Shaping an antibody Fv against a Ferrovibrio KTSC domain

The target is a KTSC domain-containing protein from Ferrovibrio, possibly just one domain of it: MALTKLVMNPVKSSNLSAVGYDPESKTMRVEFNGGARHDYSGITPEQFTDFMSAESKGKHFHKNFRSRSSKPVRDTD

The starting binder is an antibody Fv: VH: EVQLVESGGGLVQPGGSLRLSCAASGYTFSSYTIHWVRQAPGKGLEWIGGIRPSSGNTIFSPKFKGRFTISADTSKNTAYLQMNSLRAEDTAVYYCARVDDDLAIDYWGQGTLVTVSS VL: DIQMTQSPSSLSASVGDRVTITCRASSSVYQSVFHWYQQKPGKAPKLLIYSTSKLQSGVPSRFSGSRSGTDFTLTISSLQPEDFATYYCQQINVVPIMWTFGQGTKVEIK

Co-folded model of the target and the binder:
């Protein structure tokens, strides 16, 4: 519910700048290069740890999450 | 019924190697990760690492990376823990564990004892 | 480094008592998942509480889990003879990935 203070962690990727995760709401927040942020719901802790362990986070994101529904995050966070 | 059965434990000399097996049944093997946790006699639980059988991807506690490896054979519904350069402090009961979507261990095997002694 | 401080290390209590076991996480609680396990002598552990407060199927309702800040608590509302066991908390930090068990709390029935 109150995801405005979700901690974002920098990642090394040609497409992504940072990711954050809230286990309680199962929400992943992705910041793209250029600063746009999107929230992905229904992401289990196991799915997120699989993502964070990937050799290429950009390829993993494209393969597993890019086609899912997401919500743009507004200026407040 | 979900079952995990470890095997391959026994007595081994320091410096030796041992491969443990975890035979899984009662569920779709490729749908869950399998992890290894050990418990030295009279001590607490210690996480070693895990594998996603569908991809072969592994994660490890930094303590065990390099000496231990984890693999899986989806045709046999079996995960493996290869332990090399064993030391006396590796003496423990070794459990295999199924890990669910919340990263909880929802099923444990019975454990297999590894004793490292001269 | 991520550390779990579990307290007490042991306790003795009577049947019917309310028992509270606490784990304190040292850091990173906002990106961590938290579980409780019970282990009886000679047996493998079993999951009691997952995701801080959710009761695993088949676990009696006298068991509950809660959180206050960095403190995670397992409560047994009315201790039963079959609750003699060692209890472990577990923290899984997802960034960075780290799986940590508490040291355990041995519960003895008077």

The site centers on a helical stretch of the target, P45 to S53, which presents acidic E46 and D50 beside hydrophobic F48 and M52. Loop residues N9, P23 and T44 and strand residue K26 border it. Binder residues are marked VH or VL, unmarked residues are the target's, and numbering is sequential along each chain.

Every structure and binding outcome here is a computer prediction, not a measurement. Each mutant is compared with the parent sequence, the best design up to that point.

Problem: VL Q31, in CDR-L1, hydrogen-bonds to N9. Is the VL Q31->W mutant predicted to be a stronger binder?

Solution: No, it is predicted to be far weaker, and the model cannot place it reliably. A bulky indole may not fit where the flexible amide does.

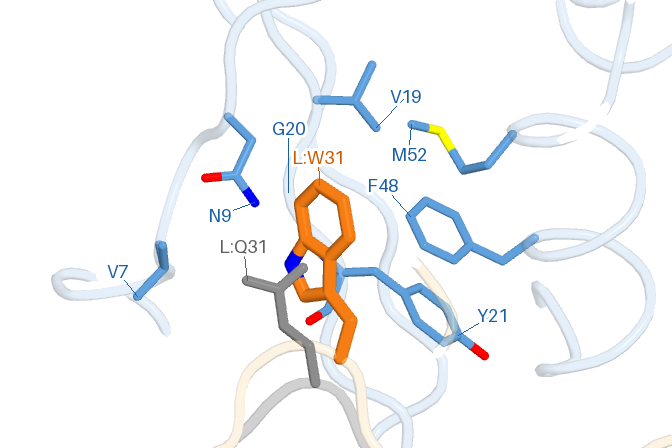
VL Q31->W near target N9, Y21 and F48, with the old side chain gray, the new one orange and target residues blue. These views use one predicted model apiece and draw its polar contacts as dashes; the text counts only contacts that most of the models share.

Problem: Assume VH L103->N/VL Q31->T is introduced. The leucine, in CDR-H3, rests on P45 and E46, and the glutamine bonds to N9. Is binding predicted to drop?

Solution: Yes, it is predicted to drop. No dependable pose emerges, so the cause is uncertain, but asparagine offers less nonpolar surface and threonine has less reach.

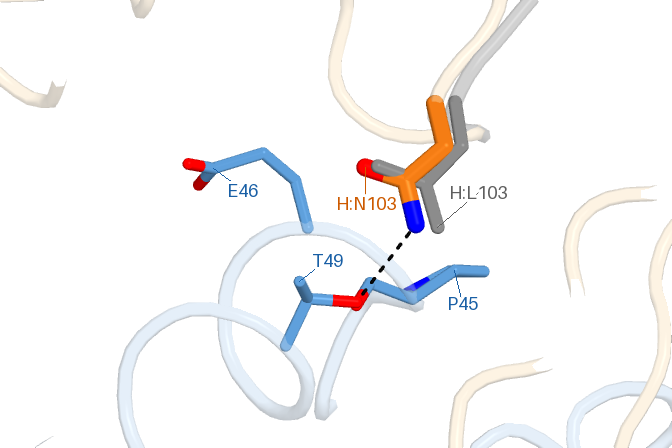
VH L103->N with target P45, E46 and T49.

Problem: VH T33, in CDR-H1, only grazes E46, while VH R52, in CDR-H2, forms salt bridges with E46 and D50. What is VH T33->S/R52->Y likely to do to binding?

Solution: Likely enhance it, and this mutant becomes the parent sequence. VH S33 hydrogen-bonds to E46 through both backbone and side chain. VH Y52 lies across E46, T49 and D50 and bonds to T49, while VH S55 and VH N57 gain bonds to D50. This network seems to outweigh the lost salt bridges and the lost VL contacts with N9 and P45, though neither mutation can be credited alone.

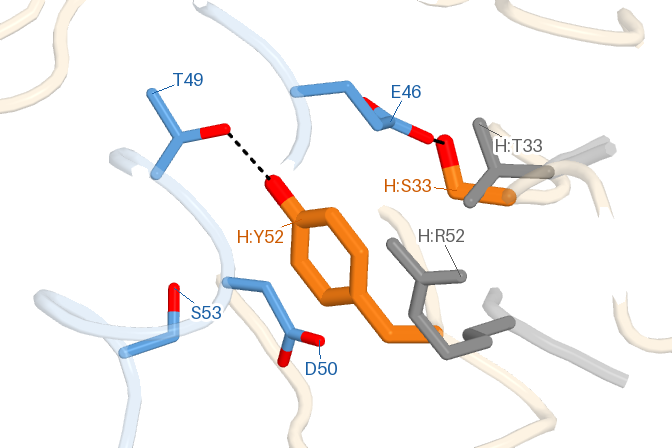
VH T33->S/R52->Y with target E46, T49 and D50.

Problem: VH Y52 covers the helix and bonds to T49, VH D100 skims E46, and VH D102 pairs with K26. What happens to binding when the binder carries VH Y52->F/D100->P/D102->R?

Solution: Predicted binding deteriorates. Phenylalanine keeps the packing but lacks the hydroxyl for T49, proline still skims E46, and arginine finds no lasting partner. VH L103 and VL V94 also lose touch with T49. The missing hydroxyl, a stiffened loop or a positive charge near K26 could each contribute.

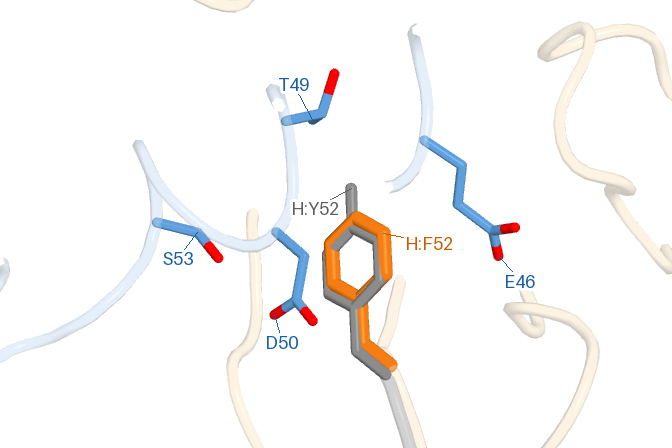
VH Y52->F with target E46, T49 and D50.

Problem: VH S33 holds E46 through backbone and side-chain hydrogen bonds. Is VH S33->H likely to strengthen binding?

Solution: No, the prediction is that it weakens it. Histidine bonds to E46 and leans on it, but the backbone bond disappears, as do the contacts of VH Y52 with E46 and VH L103 with T49. The ring probably crowds a spot suited to a small residue.

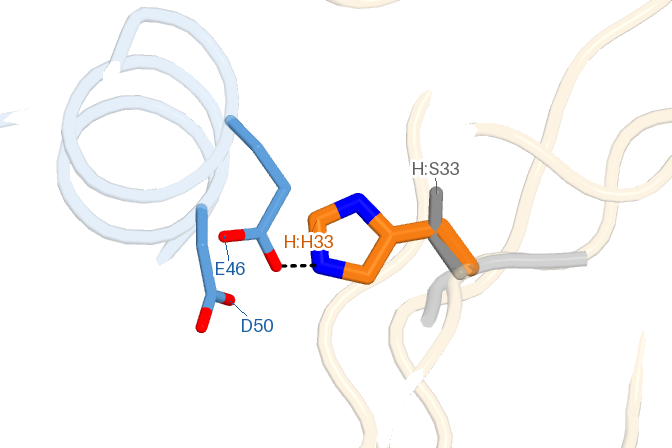
VH S33->H with target E46 and D50.

Problem: VH I59, in CDR-H2, just brushes S53. Does VH I59->V compromise predicted binding relative to the parent sequence?

Solution: No, it is a predicted improvement and is carried forward. Valine makes equally little contact, but nearby VH N57 gains a hydrogen bond to H60. The smaller side chain may help indirectly, by letting the loop settle.

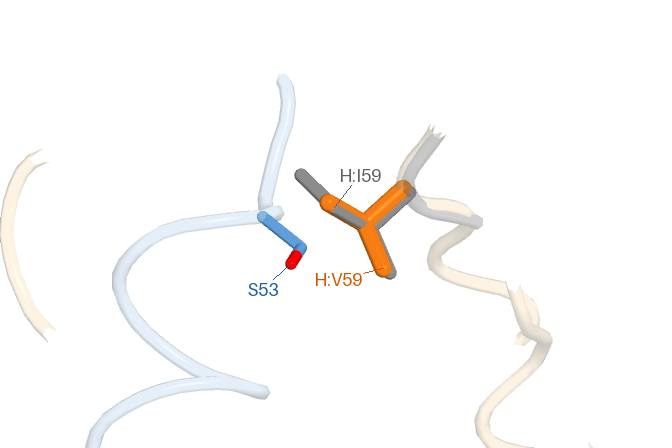
VH I59->V with target S53.

Problem: VH D102, in CDR-H3, forms a salt bridge with K26. Is the VH D102->T mutant predicted to bind more strongly?

Solution: No, it is predicted to bind about as well, and the parent sequence stays. Threonine gives up the bridge and only grazes P45, while VH D101 no longer sits close to the like charge of E46. Either the bridge is worth little or that relief offsets its loss.

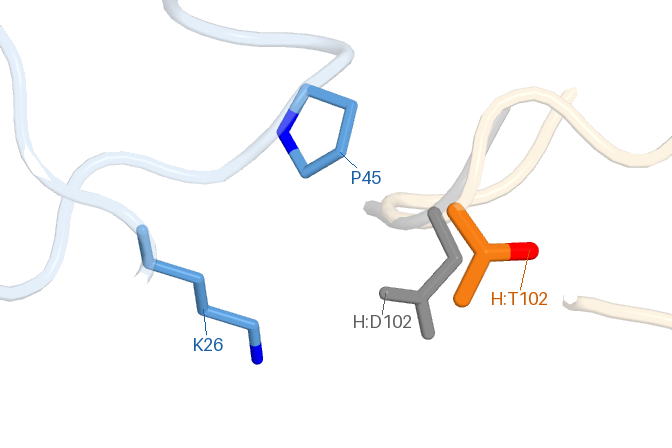
VH D102->T with target K26 and P45.

Problem: Assume VH S55->D replaces the CDR-H2 serine that hydrogen-bonds to D50. Is binding predicted to drop?

Solution: Yes, a drop is predicted. A negative charge now faces D50, and VH N57 loses its bond to H60. Trading a hydrogen-bond donor for repulsion is the likely cause.

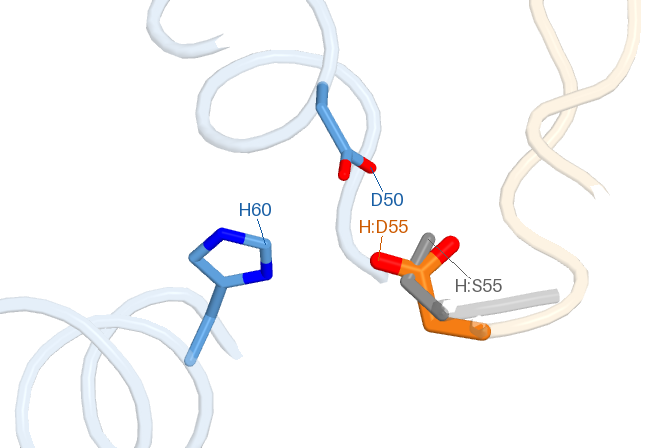
VH S55->D with target D50 and H60.

Problem: VH D101 rests on T44 and shares a backbone-to-backbone hydrogen bond with E46, despite their like charges. VH L103 covers P45, E46 and T49, and VL Q31 now bonds to the V7 backbone. What is VH D101->Y/L103->Y/VL Q31->L likely to do to binding?

Solution: Likely diminish it greatly, with no trustworthy pose predicted. Two large rings may overfill the space against the helix, and leucine cannot make the glutamine's side-chain bond. Their separate effects are unknown.

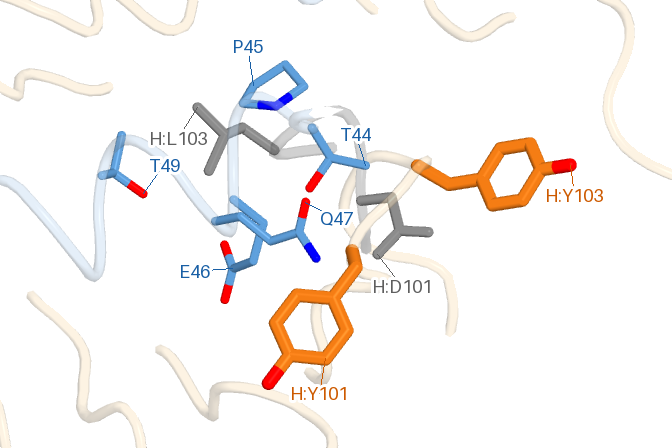
VH D101->Y/L103->Y with target T44, P45, E46 and T49.

Problem: VH Y52, VH D101 and VH L103 together surround E46, also touching T44, P45, T49 and D50. What happens to binding with VH Y52->Q/D101->A/L103->G?

Solution: Predicted binding deteriorates sharply, and the complex is again too uncertain to read. Removing the ring and cutting back two CDR-H3 side chains plausibly strips away much of the surface that cradles the helix.

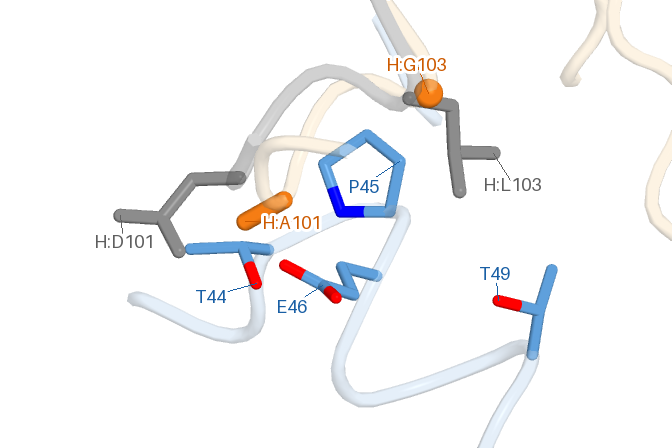
VH D101->A/L103->G, overlaid on the parent sequence's pose, with target T44, P45, E46 and T49.

Problem: VH S54, in CDR-H2, makes only glancing contact with D50. Is VH S54->M likely to strengthen binding?

Solution: No, it is predicted to be neutral and is not kept. Methionine makes no consistent contact with the target, which suggests that this position mostly faces solvent.

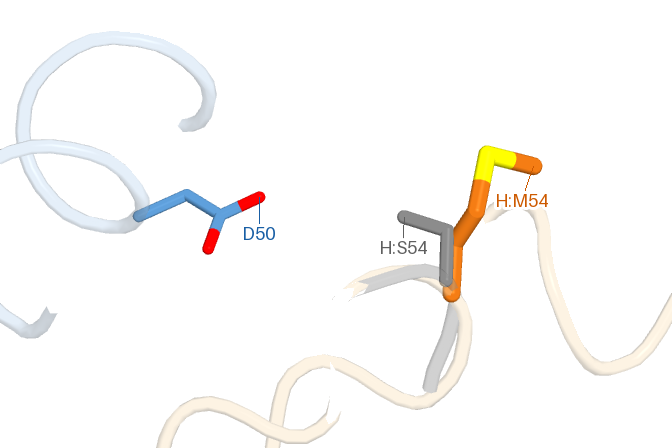
VH S54->M with target D50.

Problem: VH Y32 and VH D100 each skim E46, and VL V33 rests on P23 and P45. Does VH Y32->R/D100->N/VL V33->L compromise predicted binding?

Solution: No, the model rates it an improvement, and it becomes the parent sequence. VH R32 forms a salt bridge with E46, VH N100 still skims that glutamate, and VL L33 keeps both prolines. VH V99 gains packing against E46, and VL Y30 against P23 and E24. Adding a positive charge and removing a negative one should suit this acidic site, but the credit belongs to the set.

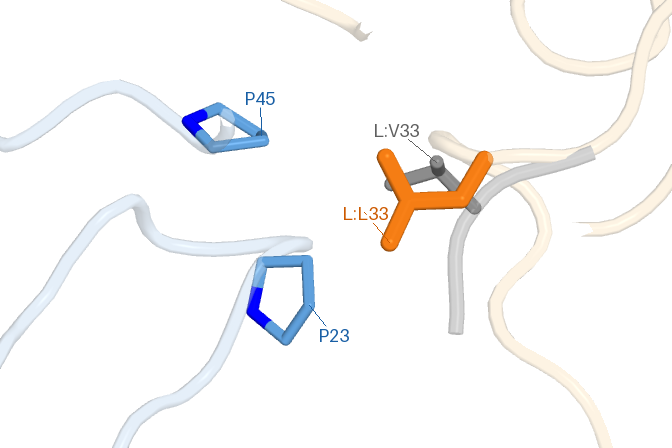
VL V33->L with target P23 and P45.

Problem: VH S31, in CDR-H1, has only fleeting contact with E46. Is the VH S31->Y mutant predicted to be a stronger binder?

Solution: No, predicted binding is about the same, so serine stays. Tyrosine hardly reaches E46 either, so its extra surface apparently goes unused.

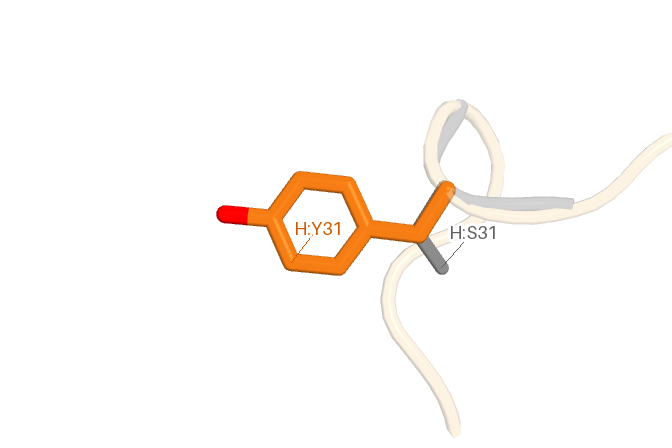
VH S31->Y, with no target residue near enough to draw.

Problem: Assume VH S31->D/VL L33->M/I97->K is introduced. The serine grazes E46, the leucine covers P23 and P45, and the isoleucine, in CDR-L3, sits against T49 and M52. Is binding predicted to drop?

Solution: Yes, it is predicted to fall. Aspartate still grazes E46 and methionine keeps both prolines, but lysine finds no stable contact. VL Y30 and VL Q31 let go of E24, while VL Q31 and VL V94 pick up Y21. Putting a charge where a hydrophobic side chain packed is a plausible cause, though it is not tested alone.

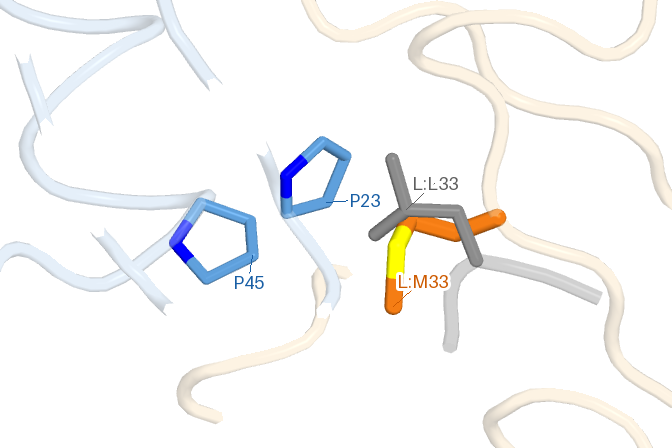
VL L33->M with target P23 and P45.

Problem: VH S54 still only brushes D50. What is VH S54->T likely to do to binding?

Solution: Likely nothing, by the prediction, and the parent sequence stands. Threonine, like methionine, holds no steady contact, again suggesting an exposed position. VL V95 loses touch with M52 at no evident cost.

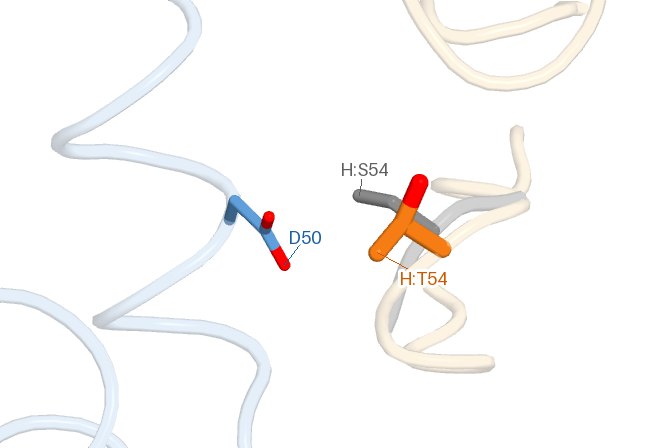
VH S54->T with target D50.

Problem: VH S33 bonds to E46, VH L103 rests on P45 and E46, and VL S32 bonds to E24 through backbone and side chain. What happens to binding with VH S33->N/L103->I/VL S32->W?

Solution: Predicted binding deteriorates greatly. Asparagine keeps the backbone bond to E46 but loses the side-chain one, while isoleucine keeps the packing and adds T49. Tryptophan merely grazes P23, and VL residues 30 to 32 all lose their hold on E24. Replacing the two small hydrogen-bonding serines looks the likeliest explanation.

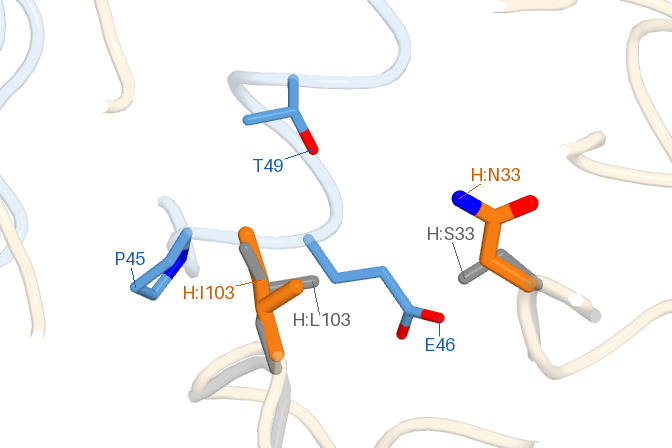
VH S33->N/L103->I with target P45, E46 and T49.

Problem: VH S31 remains at the fringe of E46. Is VH S31->N likely to strengthen binding?

Solution: No, it is predicted to be neutral and is not adopted. Asparagine is just as peripheral, and a lost contact between VL I97 and M52 makes no apparent difference.

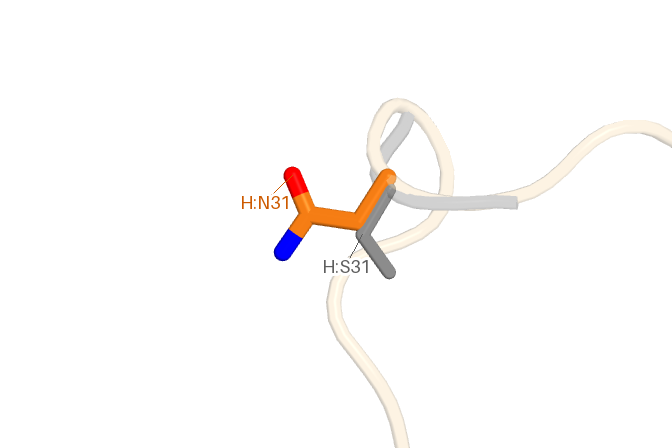
VH S31->N, with no target residue close enough to show.

The best design overall carries VH Y32->R/T33->S/R52->Y/I59->V/D100->N/VL V33->L. It has a confidently modelled interface and is predicted to bind far better than the starting Fv: VH: EVQLVESGGGLVQPGGSLRLSCAASGYTFSSRSIHWVRQAPGKGLEWIGGIYPSSGNTVFSPKFKGRFTISADTSKNTAYLQMNSLRAEDTAVYYCARVNDDLAIDYWGQGTLVTVSS VL: DIQMTQSPSSLSASVGDRVTITCRASSSVYQSLFHWYQQKPGKAPKLLIYSTSKLQSGVPSRFSGSRSGTDFTLTISSLQPEDFATYYCQQINVVPIMWTFGQGTKVEIK

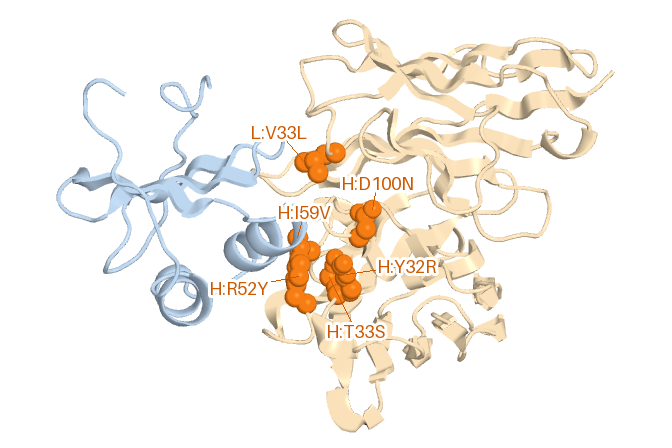
The final complex, with the target pale blue, the binder pale orange and side chains that differ from the start as orange spheres.

The predictions favor a binder that surrounds the target's E46, with arginine at VH 32, a small hydrogen-bonding serine at VH 33, and CDR-H3 held close by VH D101 and an aliphatic VH L103. Along the helix they favor tyrosine at VH 52, whose hydroxyl reaches T49, neutral polar groups at VH 55 and 57 for D50 and H60, and compact valine at VH 59.

On the light chain, the favored design has hydrophobic VL V94, V95 and I97 over F48, T49 and M52, leucine at VL 33 against P23 and P45, and VL Y30, Q31 and S32 gripping E24. VH 31, VH 54 and VH 102 tolerate the single mutations tried, with no predicted gain.

The predictions argue against an acid facing D50 and against bulky rings at VH 33 or VL 31. Less firmly, since these mutations come in groups, they also disfavor tryptophan at VL 32, lysine at VL 97, and greatly enlarging or shrinking VH 101 and 103.